Biochemist: A site built from β-strands offers backbone hydrogen bonds, but this one also mixes greasy side chains with charged ones. How does a binder cover the first kind while keeping the second solvated?

The target is sporulation protein YqfC from Eubacteriales, possibly one domain of it: MAIKDELLFDFAINMPRALVSGNTVILDNVKKLVLLSGGQIIVHNGQRFTSVVGKNLVIKELKDERMLITGDLEQLQFYGTLQEDKD

The starting design is a 79-residue minibinder: DEVAKKVGRKAFEAGYMTEQNYRILLKMIENGIYIEMDLKDAREVVKYLLEIRANPDDEEKREEAAFKIIMILLRILNQ

Predicted starting complex, target first:
Amino acid sequence: MAIKDELLFDFAINMPRALVSGNTVILDNVKKLVLLSGGQIIVHNGQRFTSVVGKNLVIKELKDERMLITGDLEQLQFYGTLQEDKD
Amino acid sequence: DEVAKKVGRKAFEAGYMTEQNYRILLKMIENGIYIEMDLKDAREVVKYLLEIRANPDDEEKREEAAFKIIMILLRILNQ
């Protein structure tokens, strides 16, 4: 029980999670909004970033670390730190 | 110089801007808003964006919501 709960807790809090259905994208564990535009939305999930690329992207809701996005999804990418911190 | 900045900021915050706040916001979004926002600020920005969308025929509410978003962005940039 305790080990299972600890694993679920870590997964649920800091990992990128996404659900895509039709023209809807739901992002979980959103900690920061990094880029907002009609063609791309980038968020930070604590450990990684999530990039949503598409057309007519609109944020419909941001509640409880969950972001609902609609639009014509073209690309969904999860990535870590792309650069070393030089300072 | 500092007095002029203070007066200009006060006029902006008091809502003396024209009914072009929404157009300014749209141009910023077209260019992409590259400002890392914590969740508290991001929720507030999204709230005002939703208010704009929910009230397409209310220019006063649209301009007020756009103004609030711009002020949030300016605050973050000046930290």
């Amino acid at each position: 029980m305790a080990i299972k709960d600890e694993l679920l807790f870590d997964f649920a809090i800091n990992m990128p999670r996404a659900l895509v259905s039709g023209n809807t994208v739901i992002l979980d564990n959103v900690k920061k909004l990094v880029l907002l535009s009609g063609g791309q939305i980038i968020v930070h999930n604590g450990q990684r970033f999530t990039s949503v690329v598409g057309k007519n992207l609109v944020i419909k809701e941001l509640k409880d670390e969950r972001m609902l996005i609609t639009g014509d999804l073209e690309q969904l990418q999860f990535y870590g730190t792309l650069q070393e911190d030089k300072d | 110089d500092e007095v002029a900045k203070k007066v200009g900021r006060k006029a902006f915050e008091a809502g003396y801007m024209t009914e072009q706040n929404y157009r300014i916001l749209l141009k910023m979004i077209e260019n992409g808003i590259y400002i890392e926002m914590d969740l508290k600020d991001a929720r507030e920005v999204v709230k005002y964006l939703l208010e704009i969308r929910a009230n397409p025929d209310d220019e006063e509410k649209r301009e007020e919501a756009a103004f609030k978003i711009i002020m949030i962005l300016l605050r973050i940039l000046n930290q």

Structural biologist: Every structure and binding outcome here is a model's prediction, with nothing measured. Initially, the binder's strand pairs with the backbone of target Leu33, Val34 and Leu36, while its third helix lies along target Val58 to Leu62.

Biochemist: The first step mutates the binder with Leu25Ile and Tyr34Arg. What happens?

Structural biologist: Leu25, in the second helix, has no lasting target contact; Tyr34, on the strand, rests against target Leu35. Predicted binding is improved, and this becomes the parent sequence. Arg34 keeps that contact and Ile25 gains none, while binder Ile35 loses its backbone hydrogen bond to target Val34. The contacts don't explain the gain.

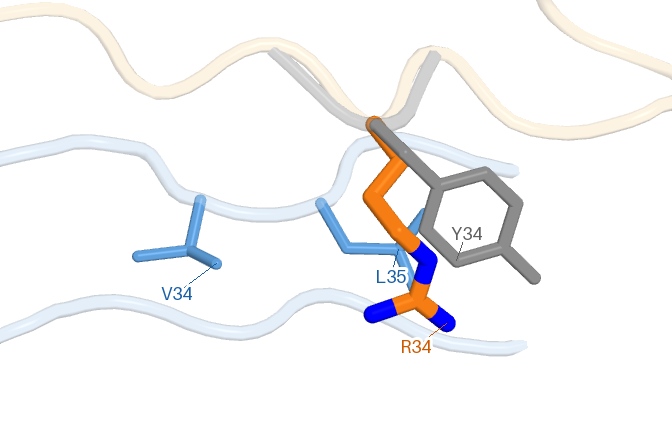
Tyr34Arg, with the old side chain gray, the new one orange, and target Val34 and Leu35 blue. Here and below, any dashes link polar atoms that lie close in one sampled model; the text goes by what most predictions agree on, which may be fewer bonds.

Biochemist: What about Glu36Trp, Leu39Phe, Ala42Met and Val46Leu?

Structural biologist: Strand residue Glu36 touches target Val34. From the third helix, Leu39 meets target Val30, Leu62 and Glu65, Ala42 meets target Leu33, and Val46 meets target Ile59 and Leu62. The predicted loss is large, and the binder cannot be placed reliably. Every replacement is bigger, so crowding is plausible.

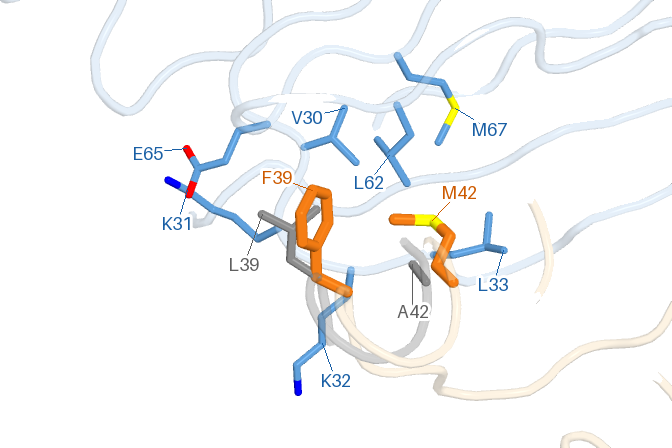
Leu39Phe and Ala42Met near target Val30, Leu33, Leu62 and Glu65.

Biochemist: And Ile29Ser, Gly32Phe, Ala42Met and Leu49Phe?

Structural biologist: Ile29, in the second helix, contacts target Ser37, and loop residue Gly32 grazes target Leu35 to Ser37. In the third helix, Ala42 sits against target Leu33 and Leu49 brushes target Leu36. Predicted binding is greatly reduced, leaving no dependable arrangement. Ala42Met recurs, but lost loop flexibility or added bulk elsewhere could equally be responsible.

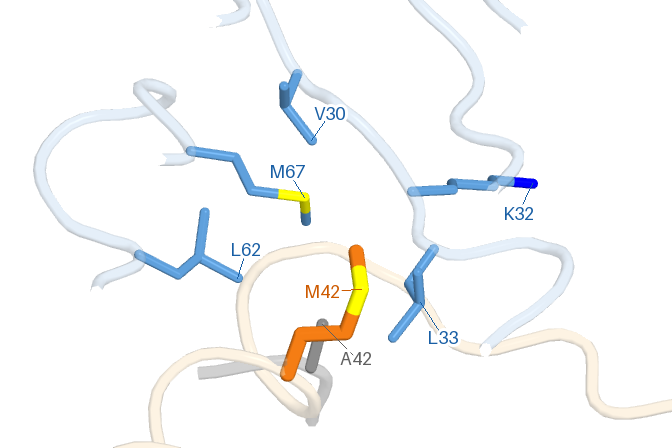
Ala42Met, overlaid on the parent's pose, near target Val30, Leu33 and Leu62.

Biochemist: How do Met37Phe, Leu39Tyr, Ala42Leu and Arg53Met fare?

Structural biologist: Strand residue Met37 lies against target Leu33 and pairs with its backbone. Leu39 contacts target Val30, Leu62 and Glu65, and Ala42 target Leu33. Arg53, late in the third helix, touches target Val58. There is a large predicted loss, with the binder's position uncertain. The bulkier residues may not fit around target Leu33, though no mutation is isolated.

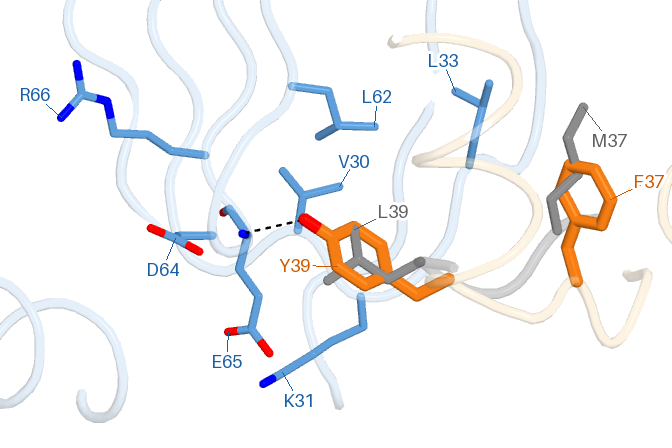
Leu39Tyr and Met37Phe near target Val30, Leu33, Leu62 and Glu65.

Biochemist: What does Phe12Tyr do?

Structural biologist: Phe12, in the first helix, makes no persistent target contact. Predicted binding is essentially unchanged, so the parent sequence stays. Tyr12 makes none either. Binder Ile35 regains its backbone bond to target Val34 and Leu39 reaches target Lys31, while Ile29 leaves target Ser37. These shifts may offset each other.

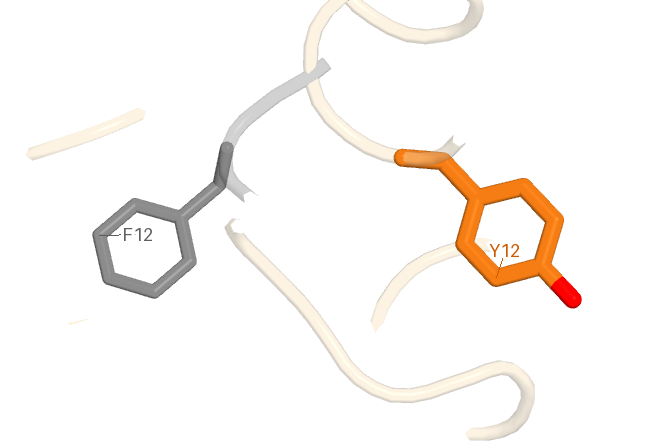
Phe12Tyr, with the old binder overlaid on the new pose and no target residue close enough to draw.

Biochemist: And Ile33Lys?

Structural biologist: Binder Ile33, on the strand, nestles against target Leu36 and hydrogen-bonds to its backbone. Predicted binding is sharply reduced, and no trustworthy complex emerges. Lysine has the same backbone groups, so the likely problem is a flexible, charged side chain replacing a strand-favoring hydrophobic one beside a leucine.

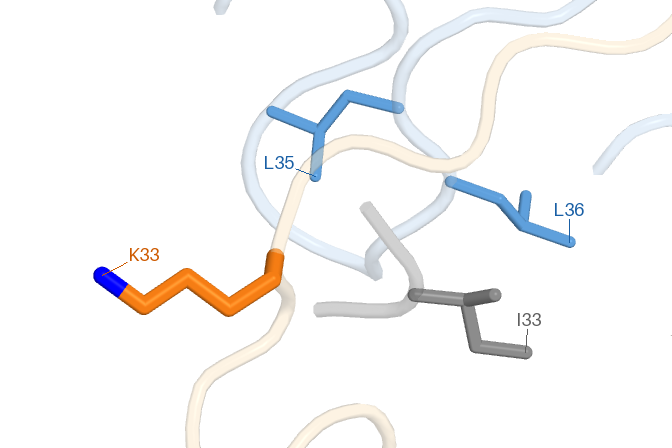
Ile33Lys, overlaid on the parent's pose, beside target Leu35 and Leu36.

Biochemist: What comes of Arg53Ile?

Structural biologist: Arg53 leans on target Val58, close to the like charge of target Lys60. The result is a predicted loss, without a reliable placement. Any relief of repulsion is apparently outweighed; perhaps arginine's reach or its preference for helices matters.

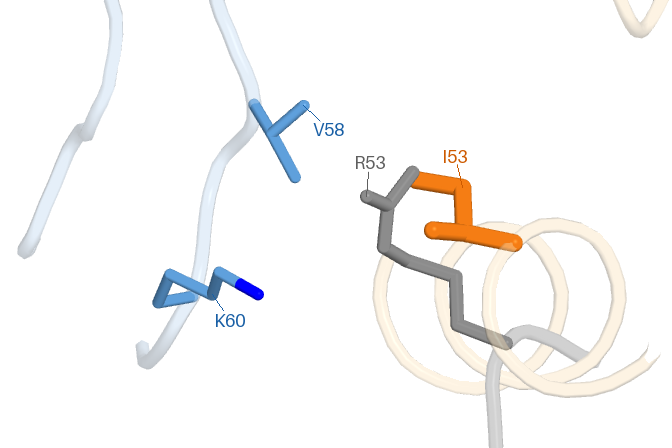
Arg53Ile beside target Val58 and Lys60.

Biochemist: Next are Ile33Val, Arg34Leu, Ile35Val and Met37Glu.

Structural biologist: All lie on the binder's strand. Ile33 pairs with target Leu36, Arg34 touches target Leu35, Ile35 skims target Leu33 and Val34, and Met37 pairs with target Leu33. Predicted binding is much reduced, and the docking is unresolved. Trimming hydrophobic side chains and putting charge beside target Leu33 could both contribute.

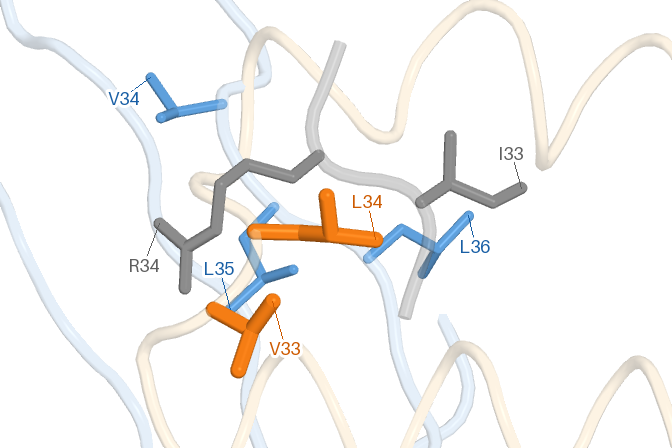
Ile33Val and Arg34Leu, overlaid on the parent's pose, with target Val34, Leu35 and Leu36.

Biochemist: What about Leu50Phe with Arg53Met?

Structural biologist: In the third helix, Leu50 lies against target Lys60 and Arg53 against target Val58. This step brings a large predicted loss and no credible pose. A rigid ring may fit poorly along the lysine's hydrocarbon stem, but arginine is removed too, so the cause is ambiguous.

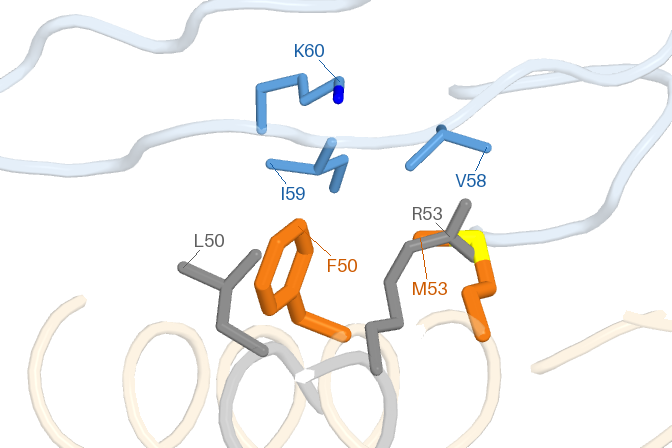
Leu50Phe and Arg53Met with target Val58, Ile59 and Lys60.

Biochemist: And Arg53Tyr?

Structural biologist: Again, Arg53 contacts target Val58 near target Lys60. Predicted binding is reduced. Tyr53 still reaches target Val58; Ile35 recovers its backbone bond to target Val34, Leu39 adds target Lys31, and Ile29 loses target Ser37. Touching that valine seems insufficient, which suggests arginine's flexibility or charge contributes.

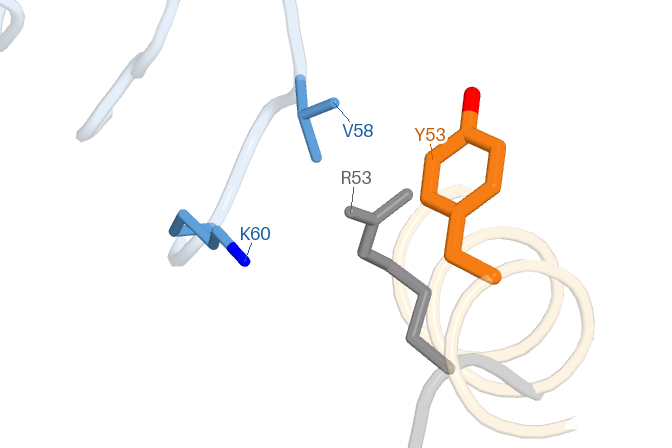
Arg53Tyr beside target Val58 and Lys60.

Biochemist: How do Glu36Asp and Leu39Glu compare?

Structural biologist: Glu36 meets target Val34, and Leu39 sits among target Val30, Leu62 and Glu65. A large predicted loss follows, with no well-defined complex. Glutamate at 39 would put negative charge beside hydrophobic residues and another acid, while aspartate generally suits strands poorly. Either could matter.

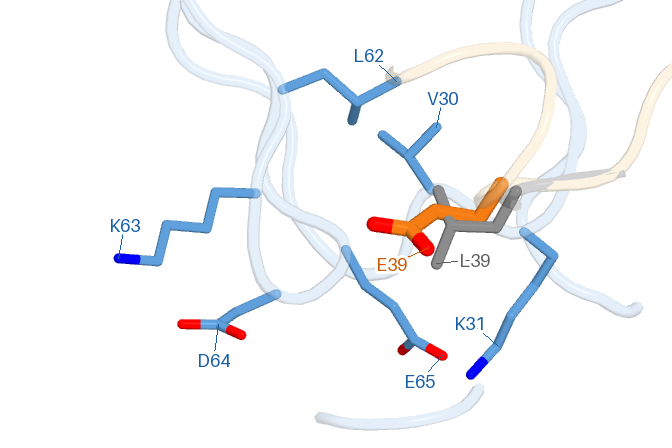
Leu39Glu near target Val30, Leu62, Asp64 and Glu65.

Biochemist: Then Asp1Ser, Tyr16Leu, Ile35Leu and Glu51Lys?

Structural biologist: Loop residues Asp1 and Tyr16, and Glu51 in the third helix, lack stable target contacts. Ile35 only skims target Leu33 and Val34. This gives a predicted gain, and all four mutations enter the parent sequence. Binder Leu35 forms the backbone bond to target Val34, while the others remain uninvolved in steady contacts. Better pairing may help, but that bond also appears in earlier variants without a gain, and the binder's net charge changes here too.

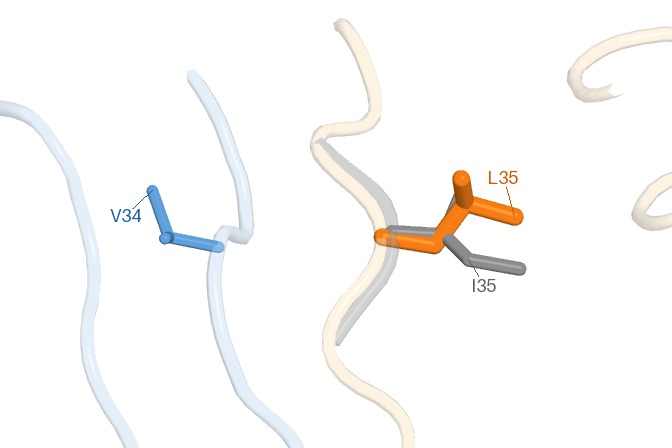
Ile35Leu beside target Val34.

Biochemist: What does Met37Asn do?

Structural biologist: Met37 covers target Leu33 and bonds to its backbone. Predicted binding is strongly reduced, and the binder has no assured position. Short, polar asparagine probably cannot supply the hydrophobic cover that methionine gives this leucine and the paired backbones.

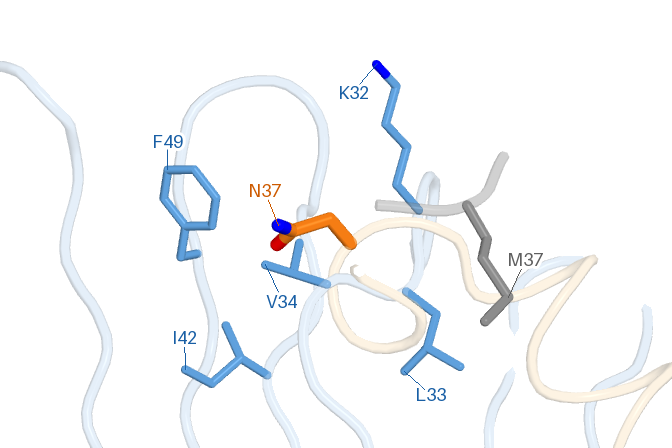
Met37Asn, overlaid on the parent's pose, near target Leu33, Val34, Ile42 and Phe49.

Biochemist: And Phe12Tyr on the current parent sequence?

Structural biologist: Phe12 still has no lasting target contact. Predicted binding is improved, and the mutation is carried forward. Tyr12 gains no contact itself, but binder Arg43 now hydrogen-bonds to the backbone of target Leu62, and Leu39 reaches target Lys31. Ile29 loses target Ser37, and Val46 loses target Leu62. The effect looks indirect, perhaps a reseating of the third helix: the Arg43 bond is not gained when the same mutation is made in the earlier background.

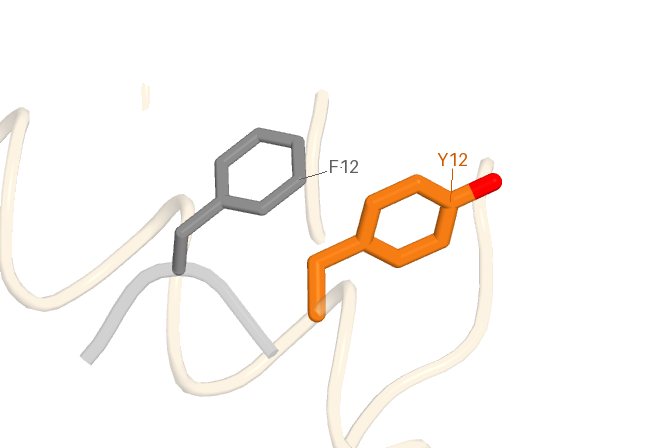
Phe12Tyr, with the old binder superimposed on the new pose and no target residue near enough to show.

Biochemist: What about Glu44Lys with Arg53Ile?

Structural biologist: Both are in the third helix, where Glu44 has no regular target partner and Arg53 touches target Val58. The pair produces a predicted loss. Lys44 finds no partner and Ile53 scarcely reaches target Val58, although Ile29 picks up target Leu36 and Ser37. Losing arginine is the likelier cause, since Arg53Ile alone also reduces predicted binding.

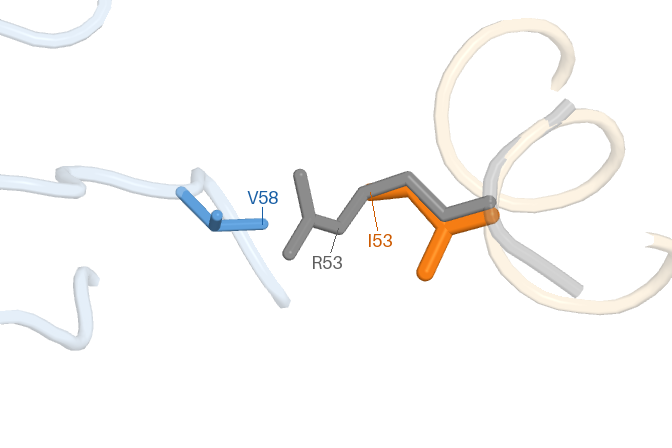
Arg53Ile beside target Val58.

Biochemist: And Glu30Lys?

Structural biologist: Glu30, in the second helix, makes no sustained target contact. Predicted binding is about unchanged, and the mutation is not kept. Lys30 makes none either, which probably explains why reversing the charge matters little.

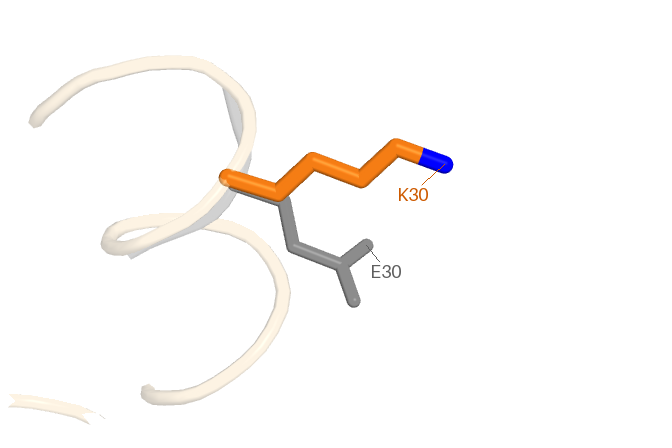
Glu30Lys, with no target residue close enough to draw.

Biochemist: Which design comes out best overall?

Structural biologist: The one carrying Asp1Ser, Phe12Tyr, Tyr16Leu, Leu25Ile, Tyr34Arg, Ile35Leu and Glu51Lys. Its predicted binding is greatly improved over the start, and its interface is modelled with confidence.

Its sequence is: SEVAKKVGRKAYEAGLMTEQNYRIILKMIENGIRLEMDLKDAREVVKYLLKIRANPDDEEKREEAAFKIIMILLRILNQ

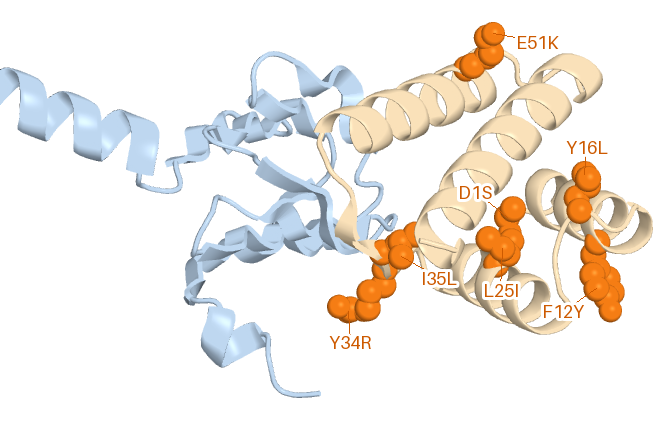
The final complex, with the target pale blue, the binder pale orange, and side chains that differ from the start as orange spheres.

Biochemist: So what does this target want from a binder?

Structural biologist: The predictions favor a paired strand with a helix beside it. Binder Ile33, Leu35 and Met37 bond to the backbones of target Leu36, Val34 and Leu33, respectively, and single mutations support hydrophobic side chains at binder positions 33 and 37. Long charged residues fit between them: Arg34 lies against target Leu35, and Glu36 forms a salt bridge with target Lys32.

On the helix, the favored design has modest aliphatic residues: Leu39 among target Val30, Lys31, Leu62 and Glu65, Ala42 against target Leu33, Val46 against target Ile59, and Leu50 along target Lys60. Arg43 bonds to the backbone of target Leu62, and at position 53, beside target Val58, arginine is preferred to isoleucine or tyrosine.

The predictions argue against lysine at binder position 33 and asparagine at 37. They also discourage extra bulk on the helix's contact face and an acid at 39, though that evidence comes only from combined mutations. They favor preserving these contact residues while varying their surroundings, and judging each mutation in the sequence that will carry it.